Substitutions in a minibinder designed against a bacterial methyltransferase

Target sequence: MKNNVKEKFNAHASQYDEQRRKLIPCFFDFYSIPVSLLHFPKKTLRILDMGAGTGLFSSFVKEKYPDAHFTLIDVSDQMLEKAKERFKNEQHIEFIVSDITSYKFEHSFDIVISSLAIHHLEDEQKQKLYEQIYDLLHTGGIFINADQVLGPSSIIEELYKKDWSERIAASGLTHEQIEAAHERTKLDKMATLHDQLNWLTASGFSTVDCIYKFFNFVVMYAQK

Starting binder sequence: MTPREYLEAQLNFMAIMQLLRERGEDVRPARRKYLRIMEEGERTGDADAVFDAIMDLKDEYLGISDEEFAEAFEEFMDEVFEDFFFYGMFRRR

The predicted pose of the binder on its target:
């Protein structure tokens, strides 16, 4: 009985996932790998989501650590209103509408996460933010950044752009959605993976690595 | 369990929680059971047993058919991917 249900459910989920995998092929890895790396005791954690947006990354972490204290900071009040709805009736969640590069936190954190936010900053802002994150973390704390990076050469960057263009074209998105995606991509200020790992090391992190990479989608890990 | 299997179990439970919240129900009892299920799954590596246990939570707390839950899960995944794509990757400035 249950084996047949699982097969039917997985077949349905796989079909849906197939369409989205053409657009966002790394989605499952992009969020599952960061969550799998979290091995903290389940009490009294403080977790910061830098550029939290709608709180999607935090929602995955919260299901692993539901009693942790979450702080979600984003410059967009509209995004954080969506996050508040997502976490309606949840306890121990604080929302801060502020520029993540200038906000002064009153306490330290065990974990800092960020997804798809830091690549919008200028290189100097990225460097300064990584220094701030290092200072905000307790000893042994970790920073996880699931983000997009610039190709290390024009040749590689063109390969990333070609792959992305092909996936968008095959995605089932409307023409209007595809045009909007291309316009937003023009505003990205991505830095290379190499530069970002160097900036994390220069900030003082003792363990720094890229633990997942699929074209320009990466998960960076840094431990204080 | 693999990180992919872990996330699939988690997404299914998050869909259960979304439906409970839409009904105005307290998610904490189901979440406590979910955490125990995931802890056991990490110890044993048995992703099939984890999936079966998550479906037992769906039966216990929602009482809906597998087909009804599959439809709700599809809607939940639409929201997750929309969120990831339009509010993550293509944030308005």

All structures were computed rather than measured, as was every judgement of whether a substitution strengthened, weakened or maintained binding.

1. The first variant, Ala9Gly+Asn12Gln, altered the binder's first helix, where Ala9 made no stable contact with the target and Asn12 rested against target Phe9. The pair was predicted to boost binding over the starting design and became the reference, the best design so far. Gln12 still met Phe9 and Gly9 touched nothing, while binder Gln10 stopped packing against target Phe60 and Glu63. These contacts did not explain the gain, and neither substitution could be credited alone.

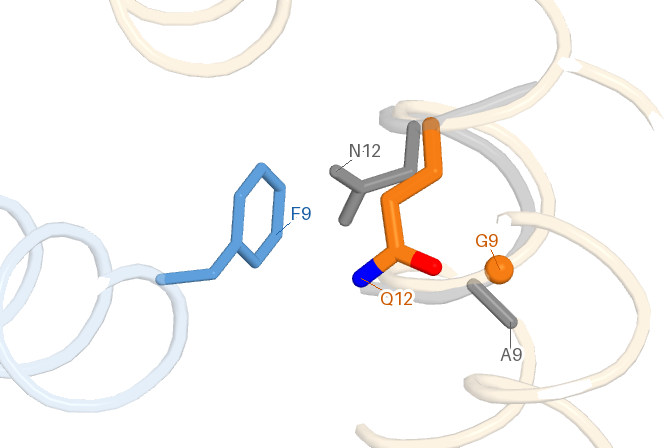
Ala9Gly+Asn12Gln is shown with target Phe9, with old side chains in gray, new ones in orange and target residues in blue. Only one of the repeated predictions is pictured each time, with dashes for its possible hydrogen bonds; the text counts only contacts that most of the models share.

2. Gln10Arg replaced a first-helix residue that hydrogen-bonded to the backbone of target Phe60. The modelled interface deteriorated sharply, and the reference was kept. Arg10 lay against Phe60 without the hydrogen bond, and binder Tyr6 and Leu35 lost their contacts with target Val35 and Pro66. A long, positively charged side chain probably fitted poorly on this partly hydrophobic surface.

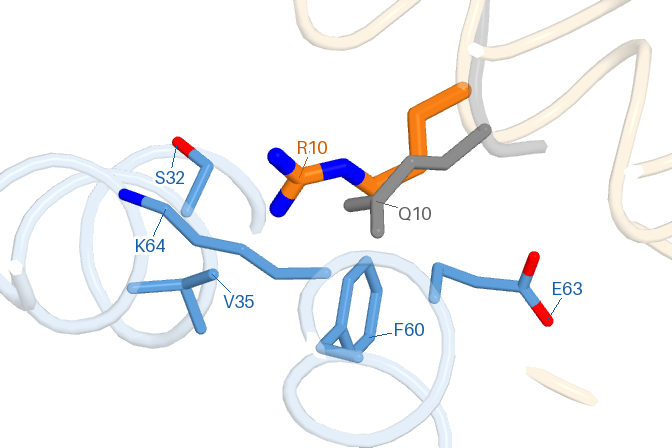
Gln10Arg is shown with target Val35, Phe60, Glu63 and Lys64.

3. In the binder's fourth helix, Met89Ile changed a residue nestled against target Leu116, Trp164 and Phe217. This variant was predicted to bind better and became the reference. Ile89 kept the same partners, while binder Arg91 gained a contact with target Met79. Isoleucine is branched and less flexible than methionine, so it may have occupied this hydrophobic site with less loss of conformational freedom.

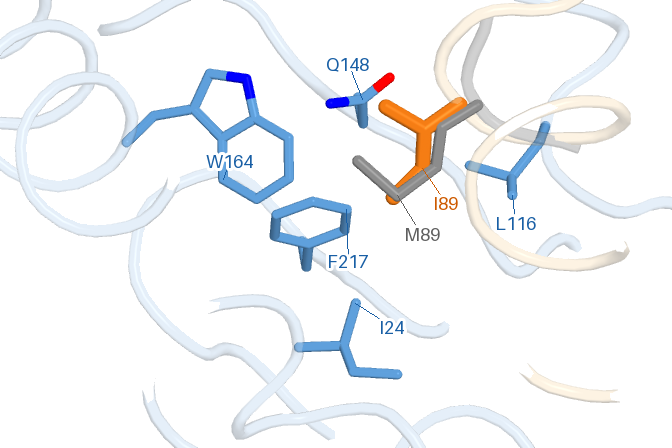
Met89Ile is shown with target Ile24, Leu116, Trp164 and Phe217.

4. Arg4Tyr+Ile89Leu combined a change at first-helix Arg4, which lay on target Phe28, with another at the site formed by target Leu116, Trp164 and Phe217. By the model, the variant was less likely to bind, and it was set aside. Tyr4 still met Phe28, but Leu89 no longer reached Trp164, and binder Phe81 lost Phe28. Leucine's different branching may have suited the site less well, although the tyrosine could equally have been responsible.

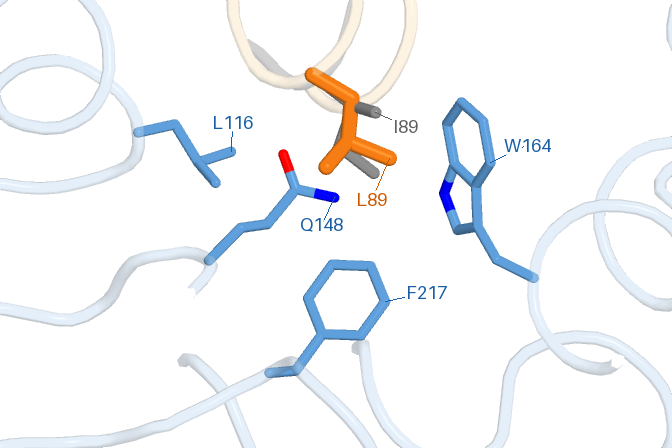
Ile89Leu is shown with target Leu116, Gln148, Trp164 and Phe217.

5. Asp52Tyr placed an aromatic ring in the binder's third helix, where the aspartate had no lasting target contact in the reference. Predicted binding was essentially unchanged, so the reference stood. Tyr52 reached target Val5 and Lys6, while binder Phe81 lost target Tyr16. The added packing may have been too peripheral to matter, or was offset by that loss.

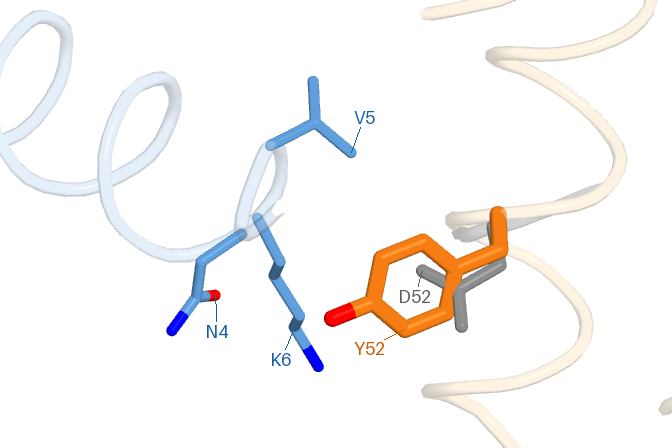
Asp52Tyr is shown with target Asn4, Val5 and Lys6.

6. Glu8Asp shortened an acidic side chain in the first helix that only grazed target Phe28. The modelled interface neither improved nor deteriorated appreciably, and the substitution was not retained. Asp8 brushed the same ring just as lightly. With the charge conserved and little packing at stake, side-chain length apparently mattered little.

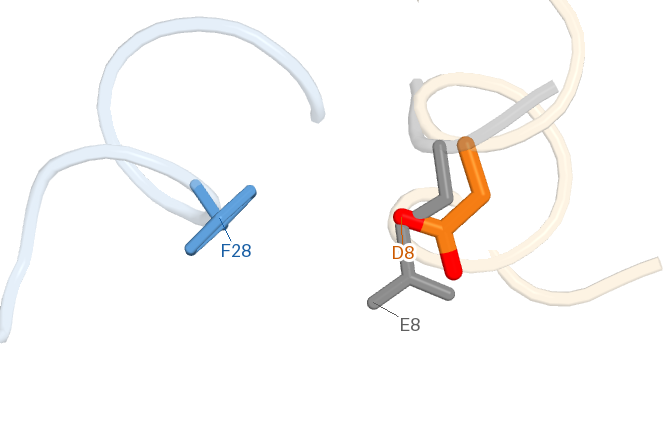
Glu8Asp is shown with target Phe28.

7. Phe84Arg exchanged a fourth-helix residue surrounded by target Ile24, Phe27, Phe30, Tyr31 and Leu116. It was predicted to diminish binding greatly and was discarded. Arg84 hydrogen-bonded to target Tyr31 and Ser115 but packed only against Tyr31, and binder Phe81 lost target Tyr16, Phe27 and Phe28. The new hydrogen bonds probably could not repay the cost of removing an aromatic ring and placing a charge in a hydrophobic pocket.

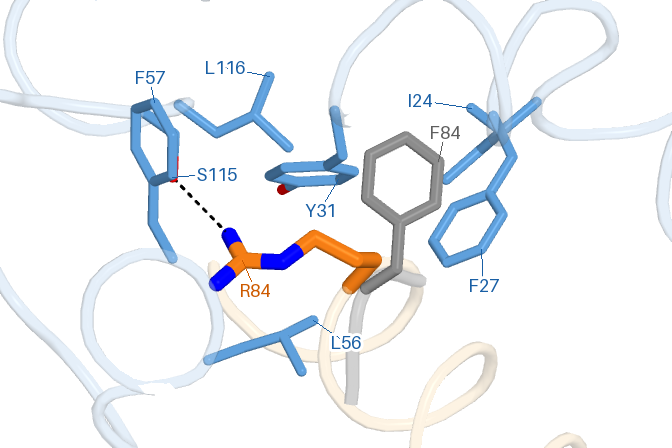
Phe84Arg is shown with target Ile24, Phe27, Tyr31, Ser115 and Leu116.

8. Asp48Asn neutralized a third-helix residue that formed a salt bridge with target Lys6. The variant was about as likely to bind as the reference, by the model, and was not carried forward. Asn48 hydrogen-bonded to the same lysine, and binder Asp56 gained a salt bridge with target Lys2. A neutral polar partner therefore seemed adequate for Lys6, perhaps helped by the new ion pair.

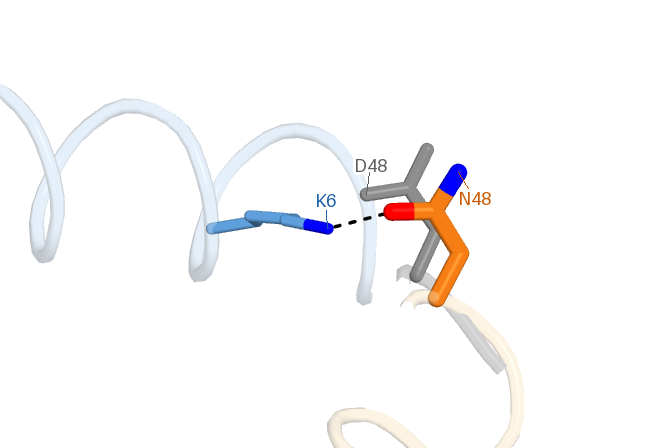
Asp48Asn is shown with target Lys6.

9. Met17Gln introduced an amide where the first-helix methionine had leaned on target Glu63. A much poorer modelled interface resulted, leaving the reference in place. Gln17 formed a hydrogen bond with Glu63, but binder Arg31 lost its salt bridge to that residue. The glutamine may have competed for the carboxylate, whereas methionine could pack beside it and leave the ion pair intact.

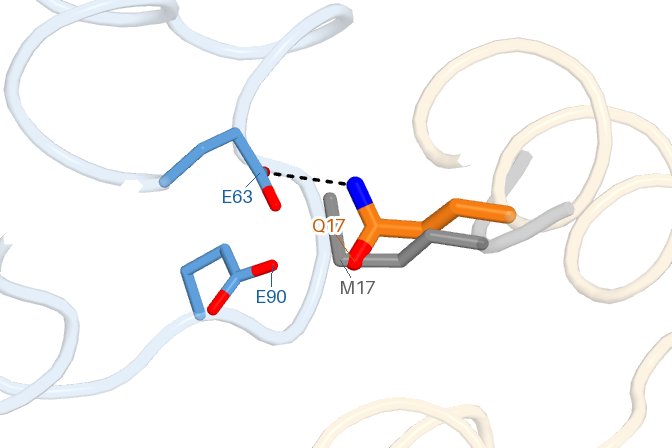
Met17Gln is shown with target Glu63 and Glu90.

10. In Phe84Trp+Arg92Glu, the binder's phenylalanine had filled the pocket lined by target Ile24, Phe27, Phe30, Tyr31 and Leu116, while its arginine, in the terminal loop, had touched target Arg184. Together the substitutions were predicted to preserve binding, and the reference was retained. Trp84 kept Phe27 and Tyr31 but traded the other partners for target Cys26 and Leu56; Glu92 stayed against Arg184 without forming a salt bridge. The pocket seemed to accept a larger aromatic ring, although opposing effects of the substitutions could not be excluded.

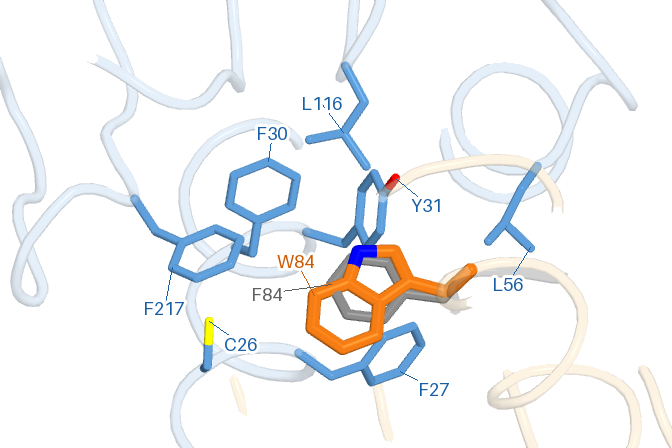
Phe84Trp is shown with target Cys26, Phe27, Tyr31, Leu56 and Leu116.

11. Phe13Leu reduced a first-helix side chain that made only glancing contact with target Glu63. This variant was predicted to bind far worse and was dropped. Leu13 had no persistent target contact, and the distant binder Phe81 lost target Tyr16 and Phe28. Direct contacts hardly accounted for so large an effect; the phenylalanine may instead have supported the binder's own fold.

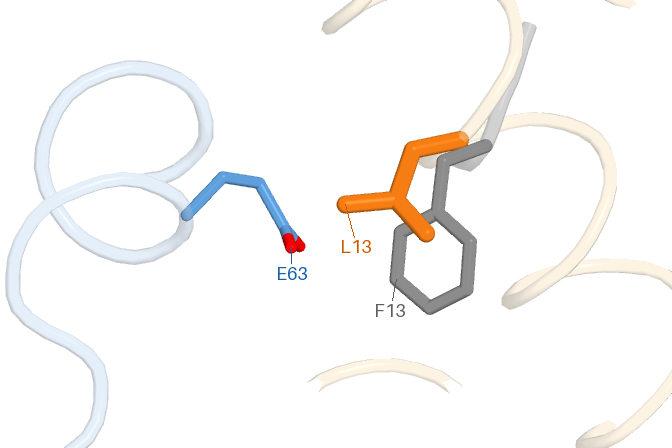
Phe13Leu is shown with target Glu63.

12. Arg4Gly+Glu74Lys removed the binder side chain lying on target Phe28 and reversed the charge of a fourth-helix residue adjoining target Tyr16. The model rated the variant much less likely to bind, and the reference was unchanged. Lys74 still met Tyr16, but Gly4 made no stable contact, and binder Phe81 also lost Phe28. Reduced cover of that ring and glycine's weak helix propensity were plausible causes, though the charge reversal may also have contributed.

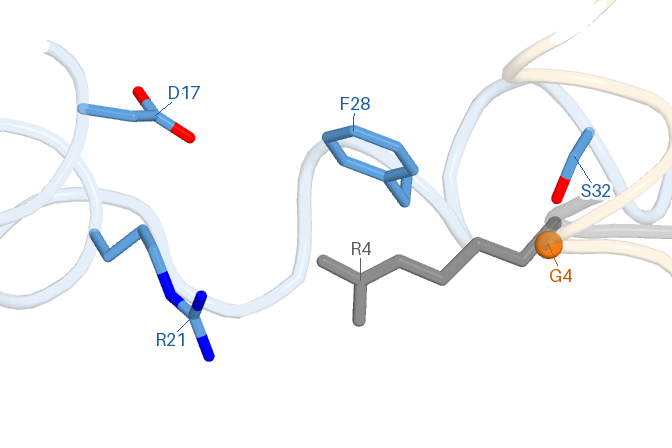
Arg4Gly is shown with target Asp17, Arg21, Phe28 and Ser32.

13. Tyr6Trp enlarged a first-helix aromatic residue in contact with target Val35. Predicted binding fell steeply, so the substitution was rejected. Trp6 remained on Val35, binder Gln10 regained packing against target Phe60 and Glu63, and binder Phe81 lost target Phe28. The bulkier ring may have shifted how the binder sat, but the contacts offered no clear explanation.

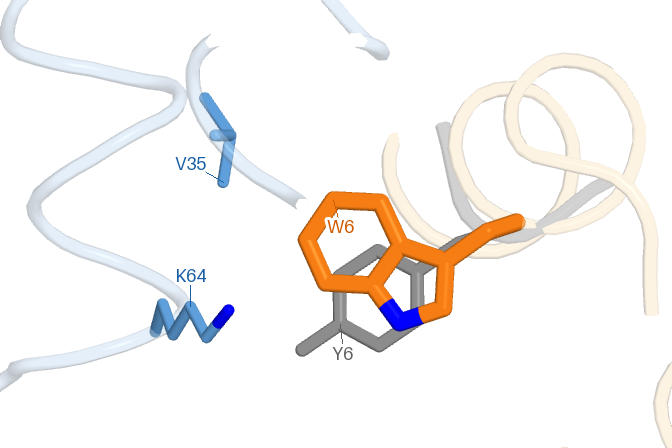
Tyr6Trp is shown with target Val35 and Lys64.

14. Gln10Met put a nonpolar side chain in place of the binder glutamine that hydrogen-bonded to the backbone of target Phe60. The modelled interface improved, and this variant became the reference. Met10 packed against Phe60 and Glu63, and binder Leu7 gained contact with target Tyr31. The hydrogen bond was thus dispensable in the model. Since arginine had also reached Phe60, methionine's advantage probably lay in covering the ring with a flexible side chain that carried no charge.

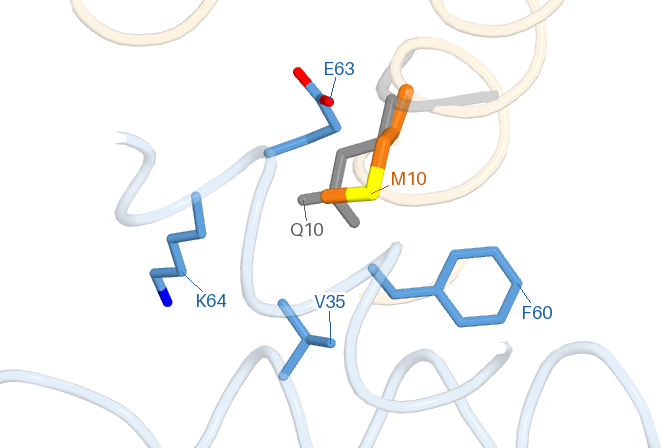
Gln10Met is shown with target Val35, Phe60, Glu63 and Lys64.

15. Glu67Leu replaced a fourth-helix glutamate that scarcely reached target Lys8. No appreciable change in binding was predicted, and the reference was kept. Leu67 made no stable target contact, while the backbone hydrogen bond to target Arg184 passed from binder Phe90 to Arg91. Position 67 apparently lay too far toward the rim for added hydrophobicity to help.

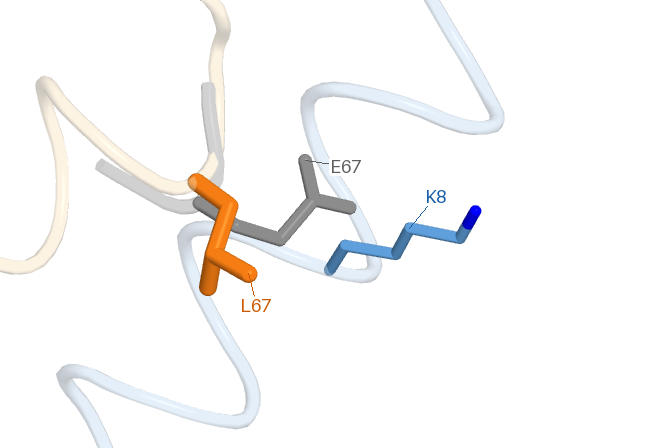
Glu67Leu is shown with target Lys8.

16. Met10Ser+Phe69Ile shrank both the binder residue covering target Phe60 and Glu63 and a fourth-helix residue resting on target Phe9. The combination was predicted to diminish binding severely and was not adopted. Neither Ser10 nor Ile69 held a target contact, and binder Leu7 lost target Tyr31. Both side chains were probably too short to reach their aromatic partners, but their shares of the loss could not be separated.

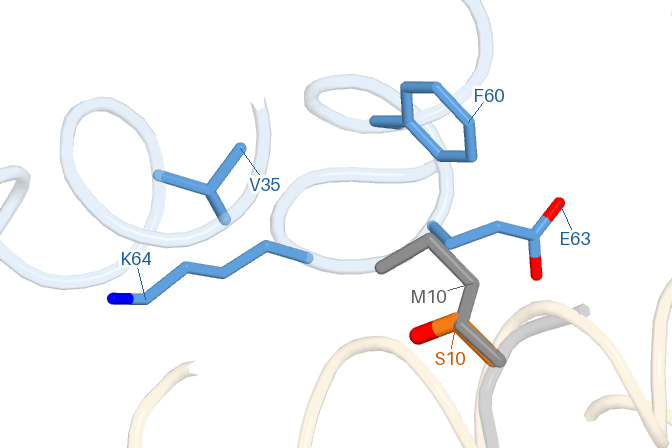
Met10Ser is shown with target Val35, Phe60, Glu63 and Lys64.

17. Ile89Val trimmed the binder side chain lodged against target Leu116, Trp164 and Phe217. The variant was predicted to bind about as well as the reference, which was retained. Val89 kept Trp164 and Phe217 and exchanged Leu116 for target Ile24. Valine shares isoleucine's branching at the beta carbon, which suggested that shape mattered more here than exact size.

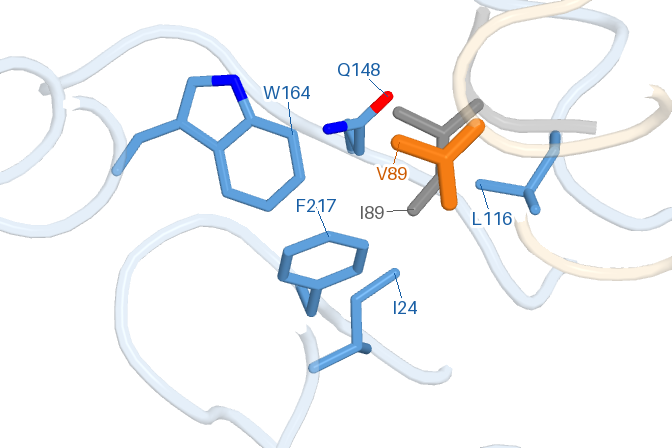
Ile89Val is shown with target Ile24, Leu116, Trp164 and Phe217.

The best design overall was variant 14, which carried Ala9Gly+Gln10Met+Asn12Gln+Met89Ile. It was predicted to bind far better than the starting design, and its interface was modelled with confidence.

Final binder sequence: MTPREYLEGMLQFMAIMQLLRERGEDVRPARRKYLRIMEEGERTGDADAVFDAIMDLKDEYLGISDEEFAEAFEEFMDEVFEDFFFYGIFRRR

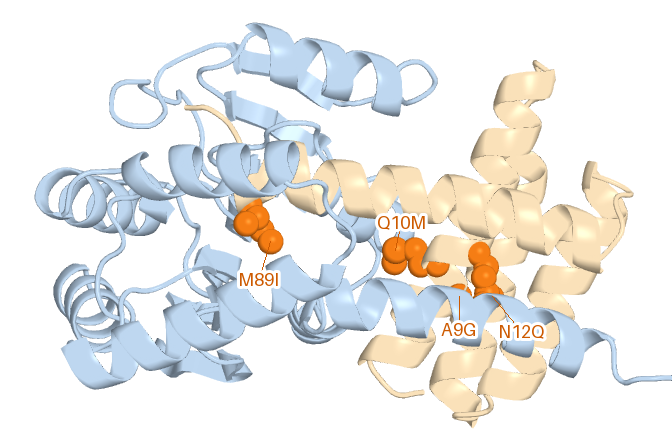
The final complex is shown with the target in pale blue, the binder in pale orange and the side chains that differ from the start as orange spheres.

Taken together, the predictions favored hydrophobic side chains of suitable shape on the target's aromatic surfaces. In the binder's fourth helix, position 84 called for an aromatic ring in the pocket around target Phe27 and Tyr31, and position 89 for isoleucine or valine against target Trp164 and Phe217. In the first helix, methionine was preferred at position 10, over target Phe60, and at position 17, beside the salt bridge between binder Arg31 and target Glu63. Binder Tyr6 and Phe13 were best left in place.

Other parts of the modelled interface were not tested in isolation. Binder Leu7 and Leu11 covered target Phe28 and Phe60, binder Phe51, Phe69 and Phe73 gathered around target Phe9, and binder Phe85 and Phe90 met target Trp164. Binder Phe81 spanned target Tyr16, Phe27 and Phe28, and every variant that lost its Phe28 contact was predicted to bind worse.

The predictions disfavored arginine at binder positions 10 and 84, glutamine at 17, tryptophan at 6 and leucine at 13, as well as paired substitutions that stripped packing from target Phe28, or from target Phe60 and Phe9. New hydrogen bonds did not make up for lost packing or a displaced salt bridge in these models, and the changes tried at binder positions 8, 48, 52 and 67 were tolerated without predicted benefit.